The target is a PqqD family protein from Brevundimonas sp. Its site consists mainly of strands and loops, with a helical patch alongside, and mixes hydrophobic side chains with acidic ones.

Target sequence: MSIGGTARLARGKDVMAAVLDDTVMLMSAESDGYYGLDGVARAVWDRLETPATFDEVHAHLVAMFEHDPEAIRADLIAFVEDASAEGVLDVA

The starting binder is a 123-residue nanobody: QVQLVESGGGLVQAGGSLRLSCAASGFDFDRVIMGWYRQAPGKEREFVAAIIVSGGTTYYADSVKGRFTISRDNAKNTVYLQMNSLKPEDTAVYYCAVSEIPPGYTGKLDQYWGQGTQVTVSS

Here is the predicted structure of the unmutated complex.
């Protein structure tokens, strides 16, 4: 699966969020369980309250975290691929 | 070893009520989310309700909101699903499930399942 910079990202359909302290757990109709979000993944989820392109999300994370932008891009690709497979994100 | 024991299923007329129970053992009841799923014949399993056991926060599928109530008894390590105003479309096998909530984790959480209890709503 290849995620281009102009790919549009959105929260998955019918995804529900459960919260304990600072931990967010997502559940979708496409999964028989929960998908946990840590701090960076949580920031992606929060940004996608409205749909955005991959590049827009990446720029948001670069501005938010003092971390290598290339490393952030790689981590974002991995997260988007895994979350999409679990139905918690949509990629168009 | 995690164990989930469901009870309370049965046959009921439309408009009636049932209370399902799920007794749990073999894990720390502090950081868990417990819930109910259901699977009707010929359909995929769907989420029904969940509760974060430590804080008591609840979540419901739209199809059951206002009719079903999930609750807990932490002293007994048990969650309940009170099902009111039952409809024939609520007919399904109802499964109890539990996931531990690890802090700082991204990815699919491990989930343990009960064997299910049949609920049949006749019209």
């Amino acid at each position: 699966m290849s995620i281009g910079g102009t790919a549009r990202l959105a929260r998955g359909k019918d995804v529900m969020a459960a919260v304990l302290d600072d931990t967010v757990m997502l559940m979708s109709a496409e999964s028989d369980g929960y998908y946990g979000l840590d701090g960076v993944a949580r920031a992606v989820w929060d940004r996608l309250e409205t749909p955005a392109t991959f590049d827009e999300v990446h720029a948001h994370l670069v501005a938010m975290f003092e971390h290598d932008p290339e490393a952030i891009r790689a981590d974002l690709i991995a997260f988007v691929e895994d979350a999409s497979a679990e139905g918690v994100l949509d990629v168009a | 070893q995690v164990q989930l024991v469901e009870s309370g299923g049965g046959l009921v007329q439309a408009g009636g009520s049932l209370r399902l129970s799920c007794a749990a053992s073999g894990f720390d009841f502090d950081r868990v989310i417990m819930g109910w799923y259901r699977q009707a014949p010929g359909k995929e399993r769907e989420f029904v309700a969940a509760i974060i056991v430590s804080g008591g926060t609840t979540y419901y599928a739209d199809s059951v909101k206002g009719r079903f109530t999930i609750s807990r008894d932490n002293a007994k390590n048990t969650v309940y699903l009170q099902m009111n105003s039952l409809k024939p479309e609520d007919t399904a096998v109802y499964y109890c499930a539990v996931s531990e909530i690890p802090p700082g984790y991204t990815g699919k959480l491990d989930q343990y399942w009960g064997q299910g209890t049949q609920v049949t709503v006749s019209s």

Residues are numbered sequentially along each chain, not by an antibody scheme. All structures and outcomes here are predictions, untested by experiment. Each trial modifies the best design so far, the incumbent, and is compared with it.

What do Ile101Tyr and Tyr105Gly do in the binder's CDR3?

Computed binding goes down. Tyr101 keeps isoleucine's contacts with target Leu20 and Met25 but loses Thr23, while the backbone hydrogen bond from position 105 moves from target Leu37 to Asp38. Binder Tyr59 also loses its bond to target Val19. Either change could be responsible.

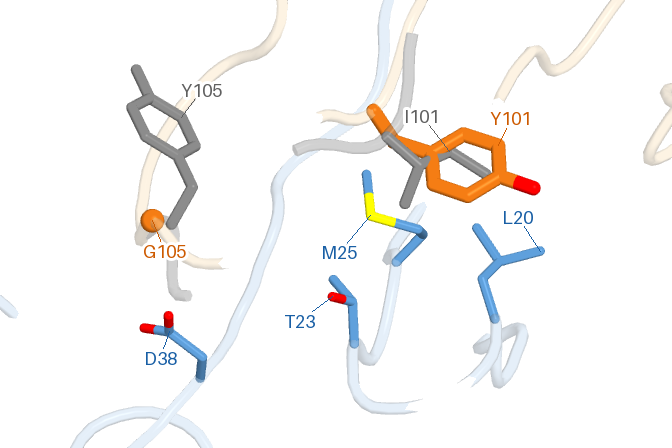
Ile101Tyr and Tyr105Gly, with old side chains in gray, new in orange, and target Leu20, Thr23, Met25 and Asp38 in blue. Dashes in these pictures mark polar contacts in a single prediction; the discussion ignores those that don't recur across predictions.

How do Thr106Leu and Gly107Ser fare in the same loop?

They are predicted to be strongly deleterious, leaving no reliable binding arrangement. In the incumbent, Thr106 hydrogen-bonds to target Asp38 and rests against Ala41 and Phe79, while Gly107 pairs backbones with target Gly36. Leucine lacks threonine's hydroxyl, and serine may crowd that close approach.

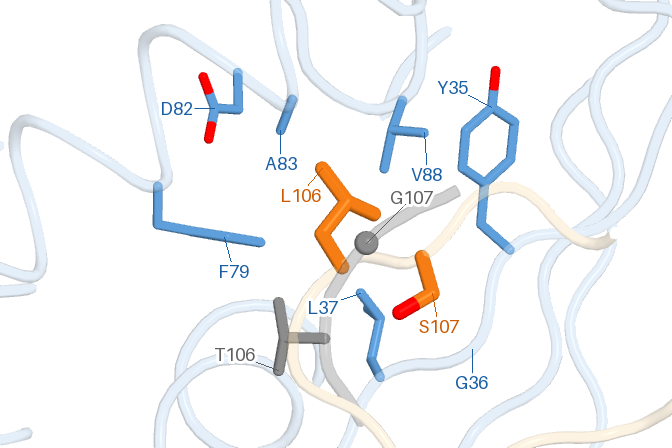
Thr106Leu and Gly107Ser near target Gly36, Leu37 and Phe79.

What about Tyr59Pro in CDR2 with Leu109Ile in CDR3?

This pair outperforms the incumbent in silico and is carried forward. Pro59 gives up tyrosine's hydrogen bond to target Val19 but keeps Ala18 and adds Ala17 and Met27, a nonpolar patch that plausibly suits its compact ring. Ile109 retains contact with target Met25 and the backbone bond to Tyr34. Binder Tyr37 and Ala50 now engage target Tyr34, although binder Arg31 loses its salt bridge to target Asp21.

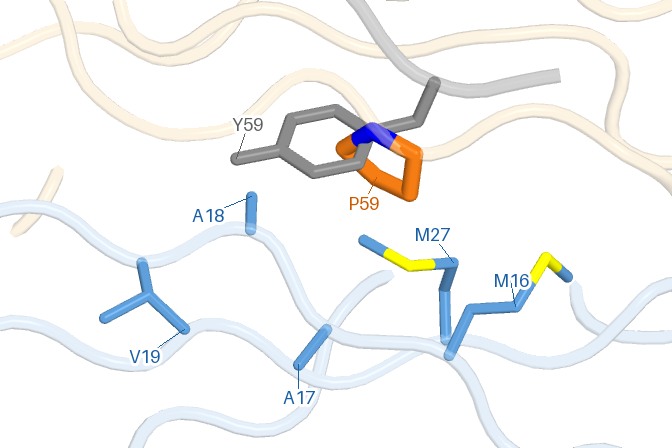
Tyr59Pro beside target Met16, Ala17, Ala18, Val19 and Met27.

What follows from Thr57Glu in CDR2 and Ile109Tyr?

Computed binding goes up, and both changes join the incumbent. Tyr109 keeps the backbone bond and spreads across target Met25, Tyr34 and Gly36, and binder Arg31 regains its salt bridge. Glu57 loses threonine's hydrogen bonds to target Val19 and only grazes the surface. The broader aromatic contact may outweigh that loss, though neither change is tested alone.

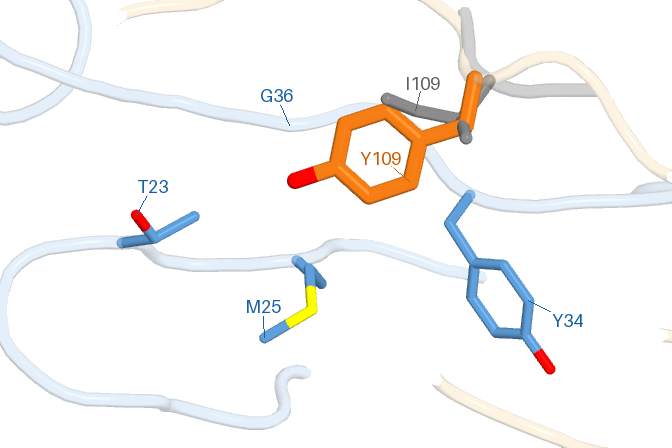
Ile109Tyr with target Thr23, Met25, Tyr34 and Gly36.

How does Ile52Pro in CDR2 combine with Ile101Tyr?

The combination is predicted to be very harmful. Pro52 still touches target Leu20 but no longer Met25. Tyr101 gains a hydrogen bond to target Asp21, yet the binder framework loses its bonds to target Tyr34 and Ala29. Proline may distort CDR2 enough to shift the fit.

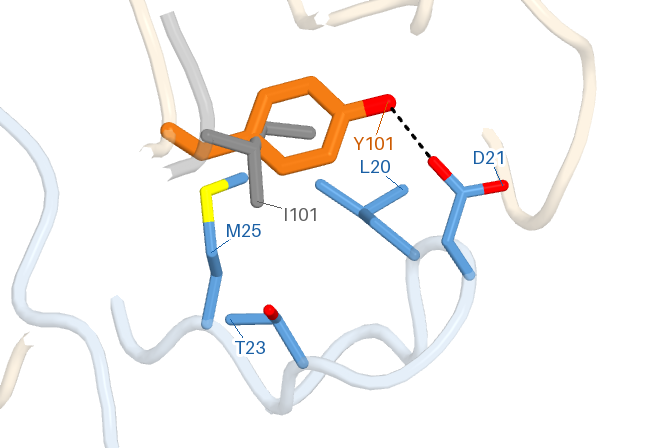
Ile101Tyr near target Leu20, Asp21, Thr23 and Met25.

What happens when Gly107Asp and Tyr109Arg add charges to CDR3?

Computed binding falls sharply, and the binder cannot be placed with confidence. The original residues pair backbones with target Gly36 and Tyr34. Aspartate may not fit where glycine does, and arginine seems a poor match for the nonpolar surface around target Met25.

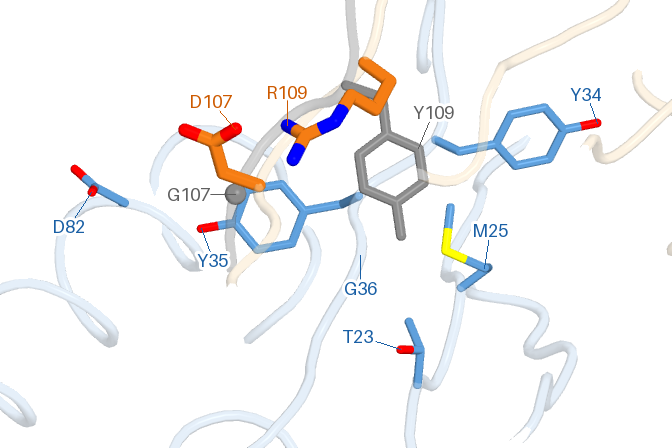
Gly107Asp and Tyr109Arg with target Met25, Tyr34, Gly36 and Asp82.

And Arg31Ser in CDR1 with Thr106His?

The variant underperforms badly in silico, with no dependable model of the complex. Serine cannot reproduce arginine's salt bridge to target Asp21, and histidine may be too bulky for threonine's place beside target Ala41 and Phe79.

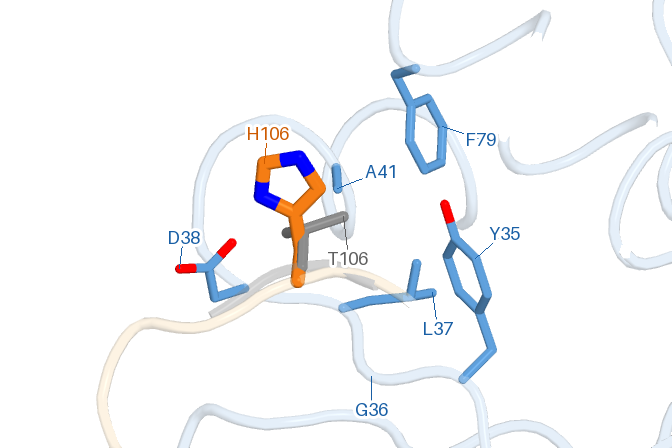
Thr106His near target Asp38, Ala41 and Phe79.

What is the effect of Arg31Glu and Tyr109Gly?

It is predicted to be severely deleterious, and the binder's position becomes uncertain. Glutamate puts a negative charge where arginine pairs with target Asp21, while glycine removes the ring covering target Met25 and Tyr34. Either could account for the drop.

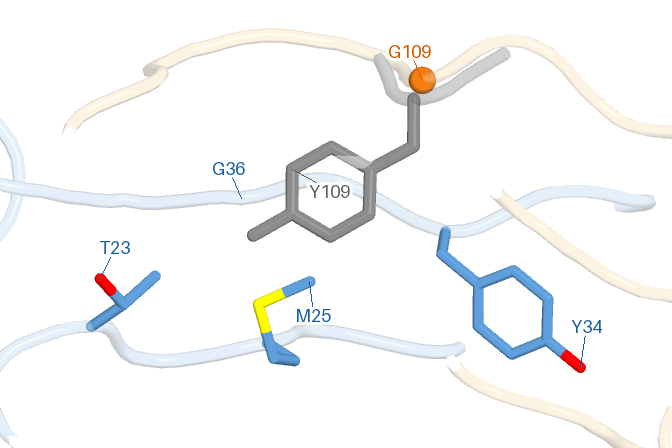
Tyr109Gly beside target Met25, Tyr34 and Gly36.

How does CDR3 respond to Tyr105Ala and Tyr109Leu?

Computed binding goes down steeply. Position 105 only brushes the target with either residue. Leu109 keeps target Met25 and Tyr34 but loses Gly36, and binder Thr106 loses contact with target Ala41 and Phe79. One or both tyrosines may therefore help hold the loop in place.

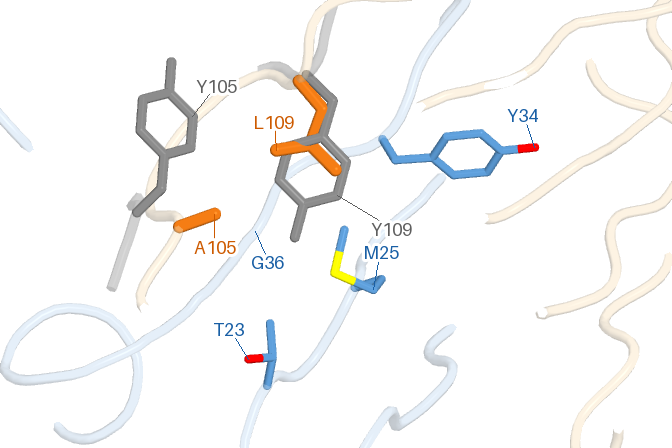
Tyr105Ala and Tyr109Leu with target Thr23, Met25, Tyr34 and Gly36.

What comes of Thr106Pro with Gly107Ala?

These changes are predicted to be highly harmful, and no trustworthy complex emerges. Proline has neither a hydroxyl nor a backbone NH to offer target Asp38, and even alanine's methyl group may obstruct pairing with target Gly36.

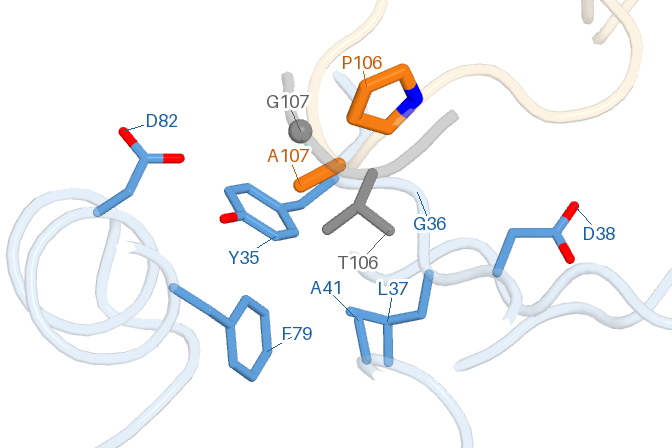
Thr106Pro and Gly107Ala laid onto the earlier design's pose, near target Gly36, Asp38, Ala41 and Phe79.

What if Glu57Ile and Gln111Leu make two polar positions hydrophobic?

In silico, the design underperforms by a wide margin. Ile57 reaches target Leu20, and Leu111 in CDR3 lies against target Gly33 and Tyr34, but glutamine's hydrogen bond to the target Asp32 backbone disappears. Binder Tyr37 switches its bond from target Tyr34 to Gly33, and binder Pro59 loses target Ala18. The new contacts apparently do not compensate.

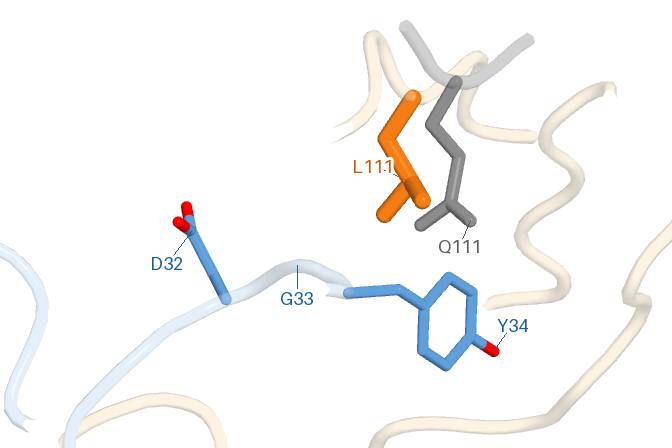
Gln111Leu beside target Asp32, Gly33 and Tyr34.

How do Ile33Met in CDR1 and Ala50Met in CDR2 perform?

Computed binding drops substantially. Both positions keep their partners: target Met25 and Tyr34 for Met33, and target Tyr34 for Met50. Binder Tyr37 loses its hydrogen bond to that tyrosine, which suggests crowding, but the contacts do not explain so large a drop.

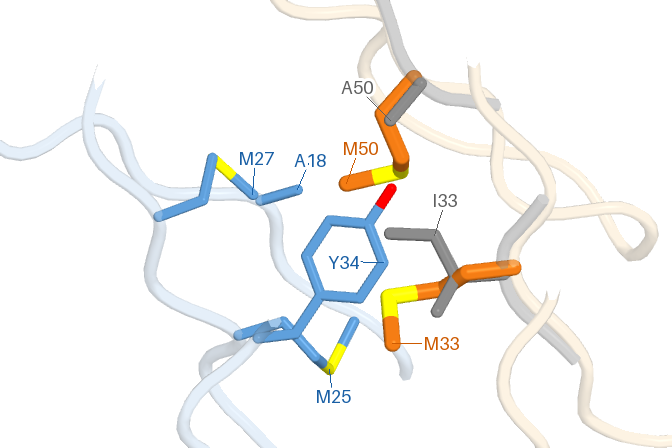
Ile33Met and Ala50Met with target Ala18, Met25, Met27 and Tyr34.

What do Pro103Tyr and Gly107Leu bring to CDR3?

They are predicted to be strongly deleterious, with no settled placement on the target. Pro103 only skims target Asp38 but may shape the loop, while leucine adds bulk where glycine meets the target Gly36 backbone.

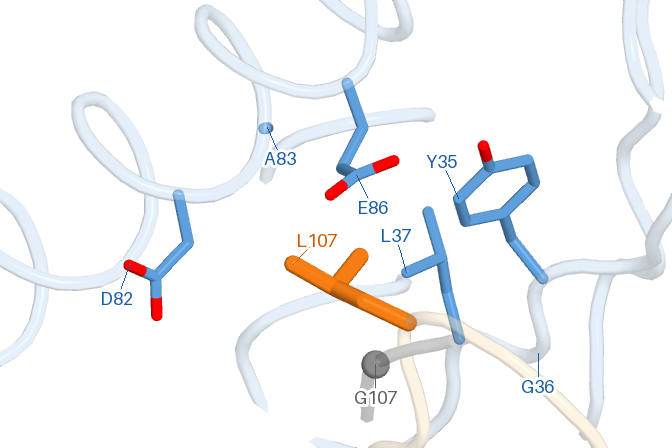
Gly107Leu near target Tyr35, Gly36, Asp82 and Glu86.

Where do Gly107Val and Tyr109Trp lead?

Computed binding goes far down, and the modelled complex is unreliable. Tryptophan preserves an aromatic surface for target Met25 and Tyr34, but branched valine may block the approach to target Gly36. This trial cannot show whether tryptophan alone would be tolerated.

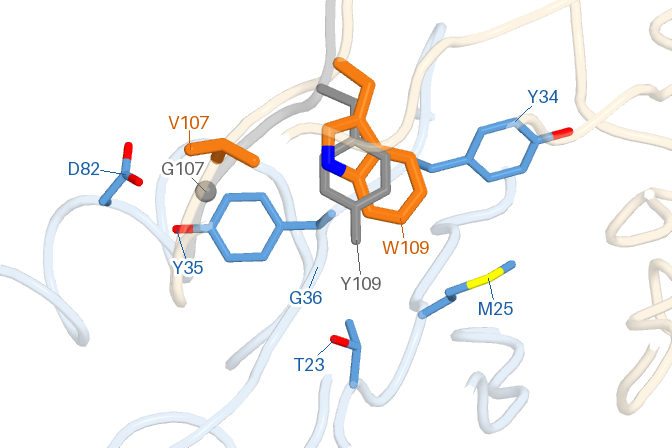
Gly107Val and Tyr109Trp with target Met25, Tyr34, Gly36 and Asp82.

What about Pro59Gly together with Lys108Leu in CDR3?

The pair greatly underperforms in silico. Gly59 loses proline's contacts with target Met16, Ala18 and Met27. Leu108 touches target Gly33 and Glu86 but cannot form lysine's salt bridge to the latter. Binder Phe47 also loses its backbone bond to target Ala29, so the cost may be spread across the interface.

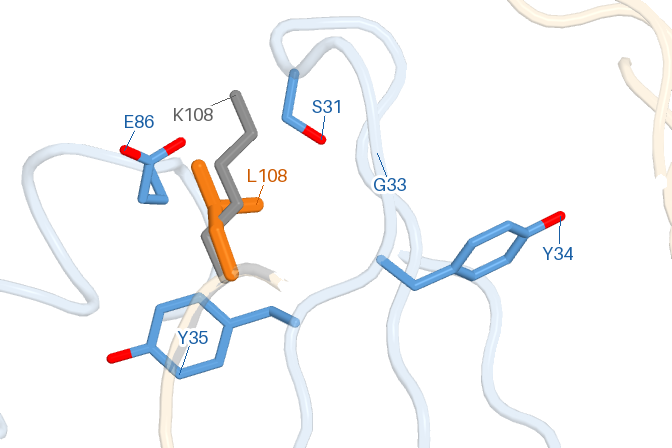
Lys108Leu near target Gly33, Tyr35 and Glu86.

What happens when Pro59Tyr and Tyr109Leu restore those starting residues?

The reversal is predicted to be harmful. Tyr59 recovers its hydrogen bond to target Val19 but gives up Met16 and Met27. Leu109 holds on to target Tyr34 while losing Met25 and Gly36. Covering these methionines seems to matter more than the recovered bond.

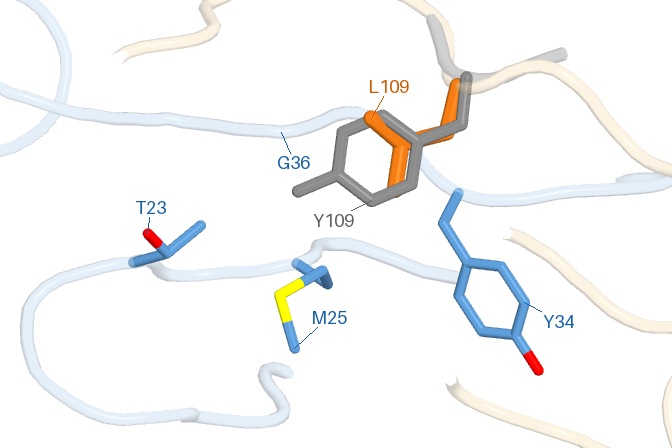
Tyr109Leu beside target Thr23, Met25, Tyr34 and Gly36.

The best design overall comes from the fourth trial and differs from the start by Thr57Glu, Tyr59Pro and Leu109Tyr. It outperforms the start in silico, and its interface is predicted with moderate confidence.

Final sequence: QVQLVESGGGLVQAGGSLRLSCAASGFDFDRVIMGWYRQAPGKEREFVAAIIVSGGETPYADSVKGRFTISRDNAKNTVYLQMNSLKPEDTAVYYCAVSEIPPGYTGKYDQYWGQGTQVTVSS

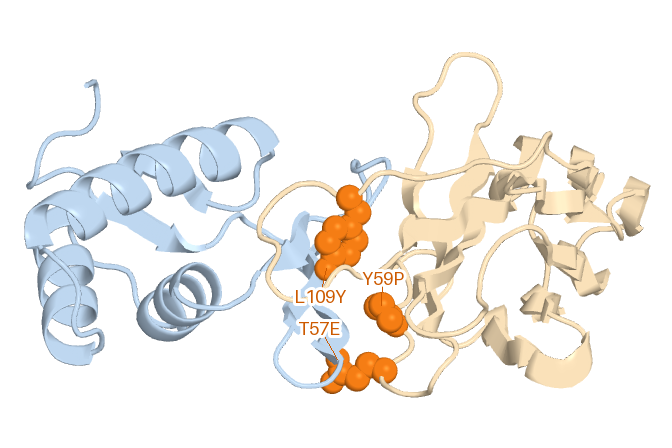
The final complex, with the target pale blue, the binder pale orange, and side chains that differ from the start as orange spheres.

What does this target want from a binder?

The predictions favor a CDR3 that pairs backbones with target Tyr34 and Gly36. On the binder, that means glycine at 107 and preferably tyrosine at 109, supported by a small, hydroxyl-bearing Thr106. They also favor nonpolar cover for the target's methionines, supplied by binder Ile33, Phe47, Ile52, Pro59 and Ile101. Positively charged binder Arg31 and Lys108 meet target Asp21 and Glu86, while binder Tyr37 and Gln111 hydrogen-bond to target Tyr34 and Asp32.

The predictions disfavor replacing binder Thr106 or Gly107, since every such variant loses a reliable fit. They also argue against longer side chains at binder positions 33 and 50, removing the ring at 109, and trading the polar contacts at 108 and 111 for hydrophobic ones. Because all changes come in pairs, each preference at a single position remains an inference.